Client: The target is an RcnB family protein from Pseudomonadota, and the binder is a nanobody. Residues are numbered sequentially along each chain as shown.

Target sequence: MGSYYAPYRNYNYRRLSIGVFLDSMFYGQRYWINDPWQYRLPEAYGPYRWVRYYDDALLVDTYTGEVVDVIYDFFW

Starting nanobody sequence: QVQLVESGGGLVQAGGSLRLSCAASGFTASGRNMYWYRQAPGKEREWVAAIYSRGSRTEYADSVKGRFTISRDNAKNTVYLQMNSLKPEDTAVYYCYVFNPLPYWGQGTQVTVSA

The two are predicted to dock like this:
């Protein structure tokens, strides 16, 4: 579990709800959770990717930025 | 074919208890993260509780922690929200949510807590 660096210097954590739309900087490849099966994450398919957001895991629709699933405090 | 049907809402006095049910069909609920959200009039939908697919780990919004309990009955393919020590500010429409294979919301069930 490495350190998290937000894409913007002045950004502060806020808990994200399902249905919010993220700026694309938050789901760029540097935030992708590689090998999500080993983390026991549900399968991601199509445009959806599991990404790290602070200590949370987000499932993001990479075409729209919509958060469609969230596991809070996943990386604690 | 995925459906979520909430039930168990109603009118209750402050300090009372209520148990909501979310009956799932078209998928196995134990294999998916499932959530309760709520929406009061004029407010955005807010997260209340989560039950995660592996290990049945649960998480709660700070405003309900210690008062609400999310649980799952795998035999009935149903997720519950036990709400104790209810307050007027808990008044909202409560929604069940799952992502499988697309986002699905239930129709919601009204909870009204009177002073």
């Amino acid at each position: 579990m490495g350190s998290y660096y937000a894409p913007y210097r002045n950004y502060n954590y806020r808990r994200l709800s399902i249905g919010v739309f993220l700026d694309s900087m938050f789901y760029g490849q540097r935030y992708w959770i590689n090998d999500p099966w080993q983390y026991r994450l549900p399968e991601a398919y199509g445009p959806y990717r599991w990404v790290r957001y602070y200590d949370d895991a987000l499932l993001v629709d990479t075409y729209t930025g919509e958060v469609v699933d969230v596991i809070y405090d996943f990386f604690w | 074919q995925v459906q979520l049907v909430e039930s168990g809402g109603g009118l209750v006095q402050a300090g009372g208890s209520l148990r909501l049910s979310c009956a799932a069909s078209g998928f196995t609920a134990s294999g998916r993260n499932m959530y309760w959200y709520r929406q009061a009039p004029g407010k955005e939908r807010e997260w209340v509780a989560a039950i995660y697919s592996r290990g049945s780990r649960t998480e709660y919004a700070d405003s309900v922690k210690g008062r609400f309990t999310i649980s799952r009955d795998n035999a009935k393919n149903t997720v519950y929200l036990q709400m104790n020590s209810l307050k007027p500010e808990d008044t909202a429409v409560y929604y069940c949510y799952v992502f499988n294979p697309l986002p699905y919301w239930g129709q919601g069930t009204q909870v009204t807590v009177s002073a």

Everything said here about structure and binding is computed, from a model that scores predicted interfaces, and none of it is measured. The first mutation is Tyr97Lys, in CDR3 of the nanobody. What does it do?

Consultant: The model can't settle on how the starting design sits against the target, so Tyr97 has no contact that can be trusted. The Lys97 variant is predicted to bind worse, and the starting design remains the best design so far. The variant has no dependable placement either. The swap trades an aromatic ring for a flexible positive charge, and losing the ring may be what hurts, but no contact confirms it.

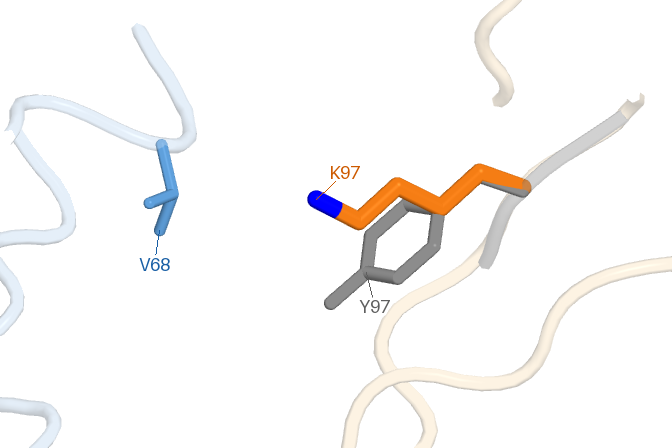
Tyr97Lys in the nanobody, with the old side chain in gray, the new one in orange and the target's Val68 in blue. In every panel, a dashed line is a polar contact in that particular model; the text goes by what most predictions agree on, which may be fewer bonds.

Client: Staying with the starting design, what about Tyr35Val in CDR1?

Consultant: Tyr35 is a large aromatic residue with a polar hydroxyl, and its partners on the target are equally unclear. Predicted affinity decreases with valine, so the variant is set aside. Val35 gains no reliable contact. It is smaller and purely greasy, so one plausible reason is that this position needs a polar group that valine can't supply.

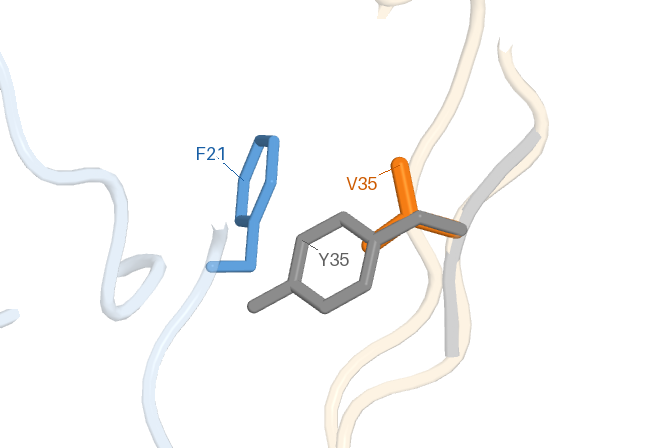
Tyr35Val in the nanobody, shown with Phe21 of the target.

Client: Next is Phe99Ile, back in CDR3 and again on the starting design. Both side chains are hydrophobic.

Consultant: They are, but only phenylalanine is aromatic. What Phe99 touches can't be read from the starting model. The Ile99 variant is predicted to bind worse, and the starting design is kept. Its own placement is just as uncertain. The loss of the flat ring is a reasonable suspect, though hydrophobic character is preserved and no contact settles the matter.

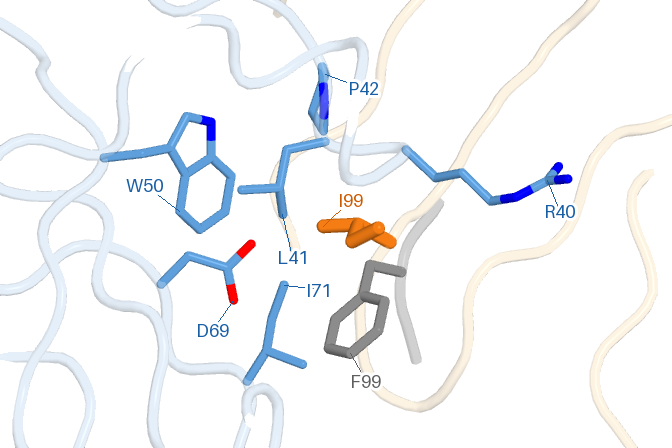
Phe99Ile in the nanobody, with Arg40, Leu41, Pro42, Trp50, Asp69 and Ile71 of the target.

Client: And Phe99Gly, which removes the side chain at that position altogether?

Consultant: The comparison is still with the starting design, where the partners of Phe99 are unresolved. Here too, predicted affinity decreases, and the mutation isn't carried forward. Gly99 has no trustworthy position on the target. Glycine has no side chain to bury, which probably costs hydrophobic contact.

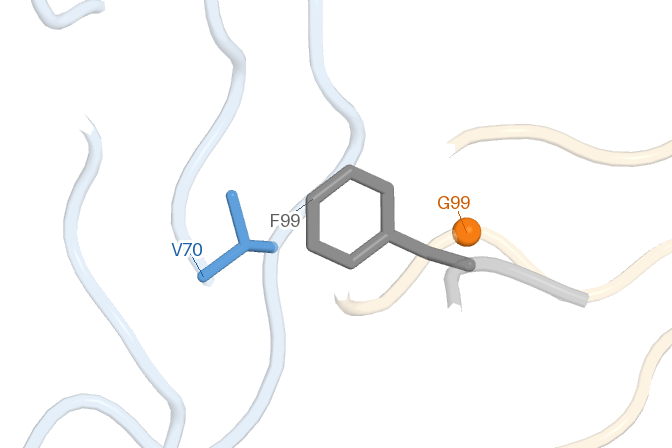
Phe99Gly in the nanobody, with Val70 of the target.

Client: Now a pair on the starting design: Arg57Gly + Phe99Leu. The first is in CDR2, the second in CDR3.

Consultant: Arg57 brings a long, positively charged side chain and Phe99 an aromatic one, neither with a contact that can be relied on yet. The double variant is predicted to bind worse, so the starting design stands. Neither Gly57 nor Leu99 settles into a clear place. The pair gives up a charge and a ring at once, and either loss could matter; the result can't be assigned to one of them.

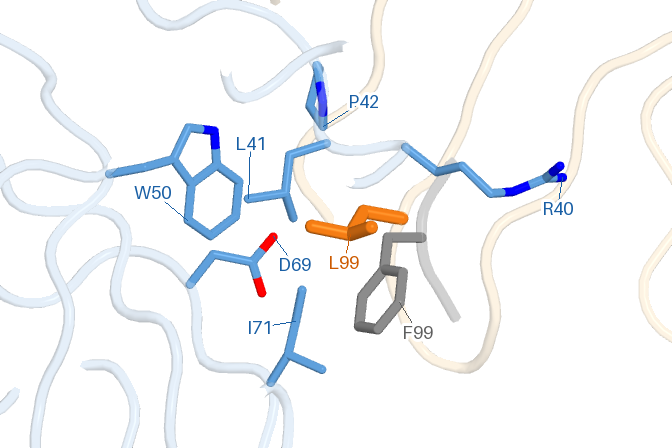
The Phe99Leu part of the double variant, with Arg40, Leu41, Pro42, Trp50, Asp69 and Ile71 of the target.

Client: Another pair, still on the starting design: Tyr35Asn + Glu59Leu, in CDR1 and CDR2.

Consultant: This replaces an aromatic residue with a small polar one, and an acid with a greasy one. The old residues have no dependable contacts to compare. The outcome is a decrease in predicted affinity, and neither mutation is kept. The new pair is no better placed. Asparagine is polar but has no ring, and leucine has no charge; which of these matters can't be told from the pair.

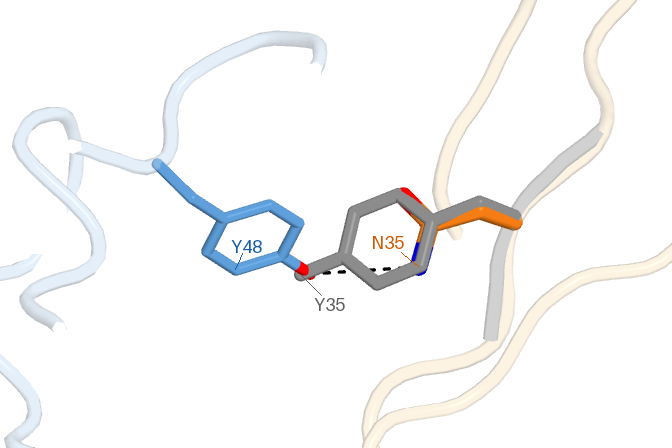
The Tyr35Asn part of the double variant, with Tyr48 of the target.

Client: What happens with Tyr52Arg in CDR2, on the same starting design?

Consultant: Tyr52 offers a ring and a hydroxyl; arginine offers length and positive charge. As before, the old residue's contacts are unresolved. The Arg52 variant is predicted to bind worse, leaving the starting design in front. No clear contact appears for Arg52. The missing ring may be the reason, but that is only a guess while the placement is uncertain.

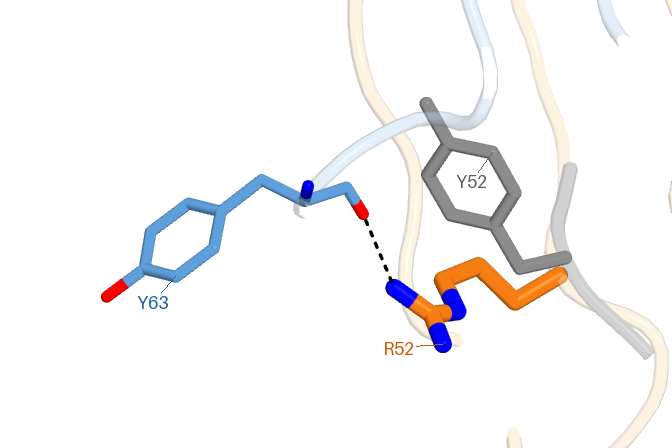
Tyr52Arg in the nanobody, with Tyr63 of the target.

Client: Back to position 35, with Tyr35His on the starting design.

Consultant: Tyr35 still has no settled partner. With histidine, the variant is predicted to bind better, and it becomes the best design so far. The model now gives a clear placement: His35 packs against Ile18 and Val70 of the target and hydrogen-bonds to Asp69. Histidine is smaller than tyrosine yet keeps an aromatic ring with polar atoms, so it can plausibly serve both greasy and polar neighbors. Valine lacks the polar part, and asparagine lacks the ring.

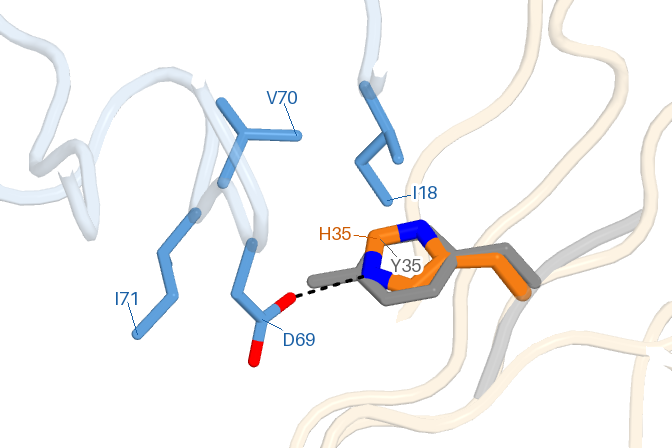
Tyr35His in the nanobody, with Ile18, Asp69, Val70 and Ile71 of the target.

Client: With His35 in place, what does Tyr52Asp do?

Consultant: In the best design so far, Tyr52 packs on the target's Ile71, and its side chain hydrogen-bonds to the backbone of Tyr72. Replacing it with aspartate makes predicted affinity fall sharply, so Tyr52 stays. Asp52 has no dependable contacts, and the earlier ones can no longer be relied on. A short, charged side chain is a poor substitute for a ring against isoleucine, which is the likely reason.

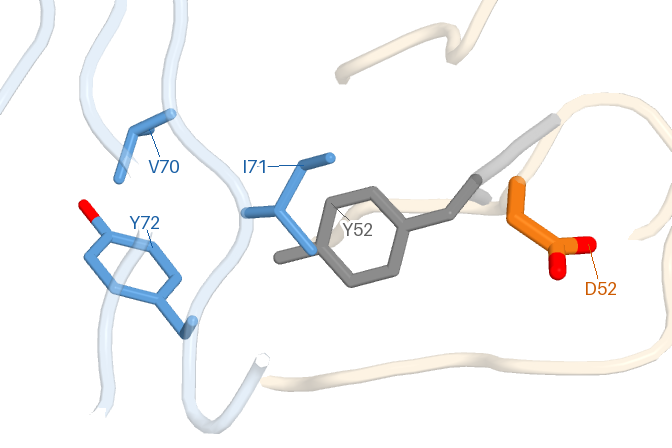
Tyr52Asp in the nanobody, laid onto the earlier design's pose, with Val70, Ile71 and Tyr72 of the target.

Client: And Asn33Ser in CDR1, again on the His35 design? Both residues are small and polar.

Consultant: Asn33 hydrogen-bonds to the target's Asp69 and packs on both Asp69 and Ile71. Serine is predicted to bind much worse, and the variant is dropped. The model loses its clear placement, so Ser33 shows no contact to rely on. Serine can still hydrogen-bond, but it is shorter, and it probably can't reach or fill the space as asparagine does.

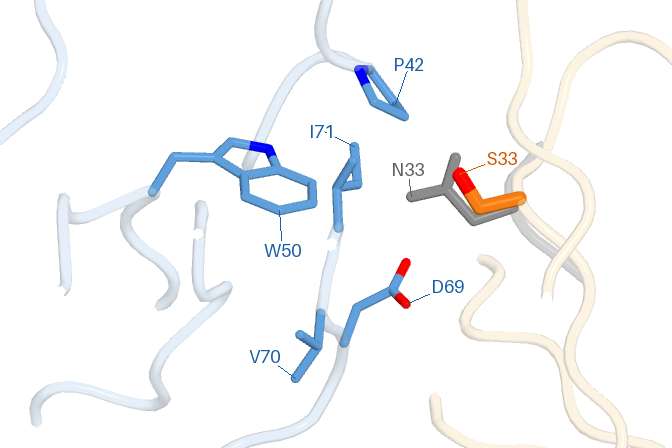
Asn33Ser in the nanobody, with Pro42, Trp50, Asp69, Val70 and Ile71 of the target.

Client: Tyr97 can be looked at again now that the placement is clearer. What about Tyr97Leu?

Consultant: Tyr97 packs on Ile18 and Val68 of the target, and its side chain hydrogen-bonds to the backbone of Val68. The leucine variant brings a large drop in predicted affinity, and the His35 design is retained. Leu97 has no settled contacts. Leucine is greasy enough for the two hydrophobic neighbors but can't form the hydrogen bond, and that loss is a likely part of the cost.

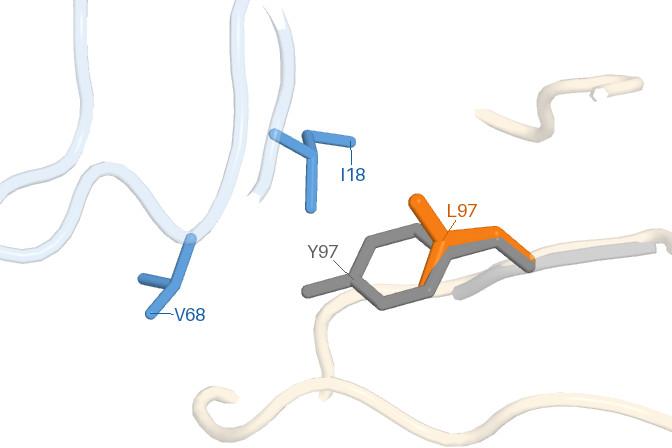
Tyr97Leu in the nanobody, laid onto the earlier design's pose, with Ile18 and Val68 of the target.

Client: Then Tyr97Gln, which keeps a polar group, on the same design?

Consultant: The starting point is the same: packing on Ile18 and Val68, plus the hydrogen bond to the backbone of Val68. Glutamine, too, is predicted to bind far worse and isn't carried forward. Nothing reliable can be said about where Gln97 sits. It can hydrogen-bond but has no ring to lay against the hydrophobic pair. Taken with leucine, this suggests that the position needs both of tyrosine's features together.

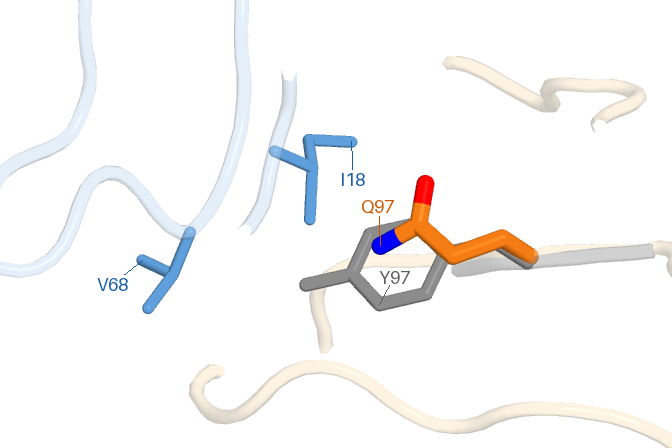
Tyr97Gln in the nanobody, laid onto the earlier design's pose, with Ile18 and Val68 of the target.

Client: Further along CDR3, what does Pro101Gly do to the His35 design?

Consultant: Pro101 sits at the margin, only grazing the target's Tyr48. Predicted affinity increases with glycine, and the best design so far now carries His35 and Gly101. Yet Gly101 makes the same slight contact with Tyr48, so the contacts don't explain the gain. Glycine is more flexible than proline, which might help the loop settle, but that is conjecture.

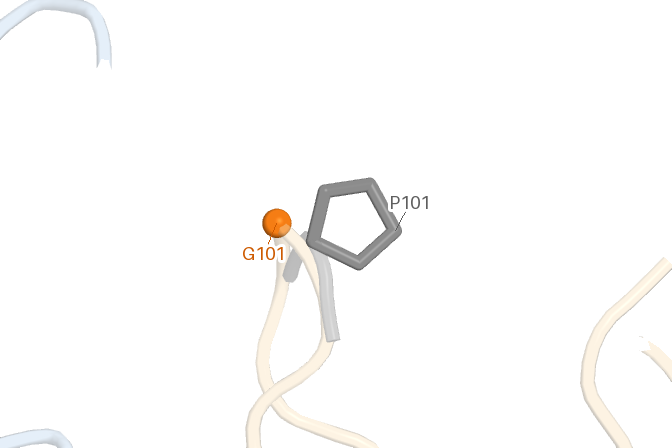
Pro101Gly in the nanobody, where no target residue lies close enough to be drawn.

Client: On that design, consider Arg32Gln + Asn33Lys, two neighbors in CDR1.

Consultant: Arg32 makes only light contact with Pro42 and Glu43 of the target. Asn33 does more, with its hydrogen bond to Asp69 and its packing on Asp69 and Ile71. The double variant is predicted to bind far worse, and both original residues stay. Neither Gln32 nor Lys33 has a dependable position. Lysine's charge might seem to suit Asp69, but it evidently doesn't rescue the pair. Losing asparagine's contacts is a plausible cause, though the change at 32 can't be excluded.

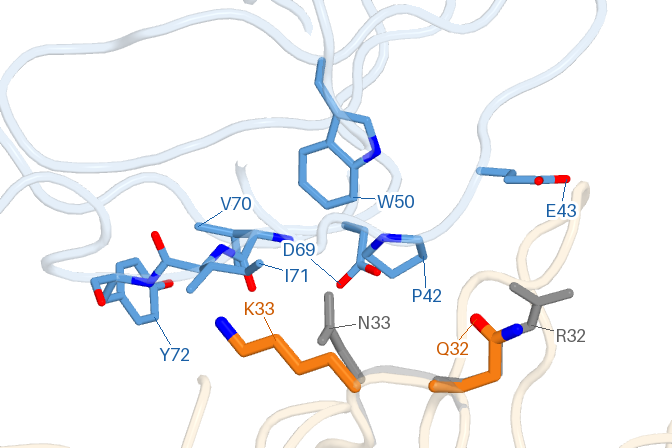
Arg32Gln + Asn33Lys in the nanobody, laid onto the earlier design's pose, with Pro42, Glu43, Trp50, Asp69, Val70, Ile71 and Tyr72 of the target.

Client: Next, Gly55Asp + Glu59Asp, both in CDR2, on the design with His35 and Gly101.

Consultant: Gly55 has no lasting contact with the target, while Glu59 lies near the target's Asp73, a like charge. Together the mutations are predicted to bind better, and both are kept in the best design so far. Asp59 now forms a salt bridge with Arg15 of the target, though it remains close to Asp73. Asp55 still touches nothing steadily. Nearby, the side chain of Arg54 gains a hydrogen bond to the backbone of Tyr39, and its own backbone gains one to Arg40, while Trp47 gives up its packing on Arg15. The new salt bridge probably helps, but the pair can't be split into separate credits.

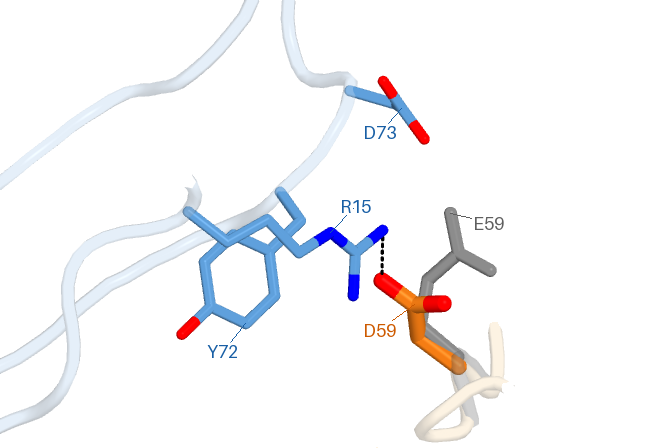
The Glu59Asp part of the double variant, with Arg15, Tyr72 and Asp73 of the target.

Client: And Arg32His + Ser53Lys, on the design that now includes Asp55 and Asp59?

Consultant: Arg32 brushes Pro42 and Glu43 of the target, and Ser53 lightly meets Pro42. The pair causes a large decrease in predicted affinity, so neither mutation is adopted. Lys53 does pack on Pro42, but His32 has no steady contact, and Arg54 loses its hydrogen bond to the backbone of Tyr39. That loss may outweigh the added packing; which mutation causes it is unclear.

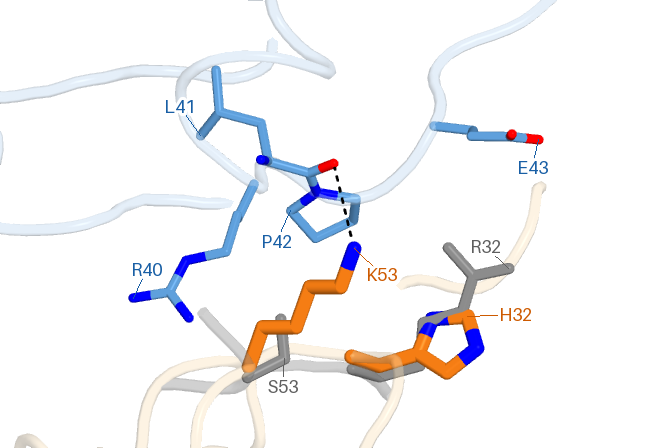
Arg32His + Ser53Lys in the nanobody, with Arg40, Leu41, Pro42 and Glu43 of the target.

Client: Which design comes out on top, and what does this target want from a binder?

Consultant: The overall best carries Tyr35His, Pro101Gly, Gly55Asp and Glu59Asp, and is predicted to bind far better than the starting design.

Best nanobody sequence: QVQLVESGGGLVQAGGSLRLSCAASGFTASGRNMHWYRQAPGKEREWVAAIYSRDSRTDYADSVKGRFTISRDNAKNTVYLQMNSLKPEDTAVYYCYVFNGLPYWGQGTQVTVSA

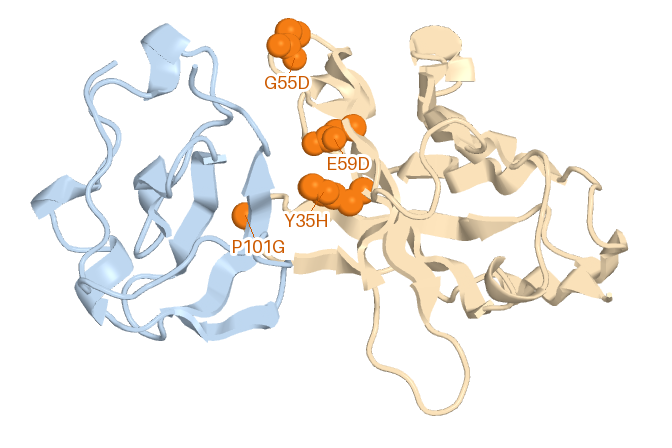
The whole modelled complex, with the target in pale blue, the nanobody in pale orange and the side chains that differ from the start as orange spheres.

The predictions favor a binder that meets the target's hydrophobic strand residues with side chains that are also able to hydrogen-bond. At 97, tyrosine serves Ile18 and Val68; lysine, leucine and glutamine all fare worse. At 52, tyrosine covers Ile71 and reaches the backbone of Tyr72, and neither arginine nor aspartate replaces it. Position 35 favors histidine, small, aromatic and polar, between Ile18, Val70 and Asp69.

Position 33 favors asparagine for Asp69 and Ile71. Serine is a poor exchange, and lysine fails too, though only alongside a change at 32. Position 99 wants an aromatic: Phe99 packs on Tyr48, Leu59, Val68 and Asp69, and isoleucine and glycine are both worse, as is leucine when paired with Arg57Gly.

Around the edge, charge and backbone contacts matter. Aspartate at 59 can pair with Arg15, although Asp73 close by argues against piling up more negative charge there. Arg54 and Arg57 hydrogen-bond to target backbone and look worth keeping. Glycine at 101 is favored without a clear reason. The main things to avoid are removing a ring from 52, 97 or 99, and disturbing the CDR1 and CDR2 residues around Arg54 for the sake of one extra contact with Pro42.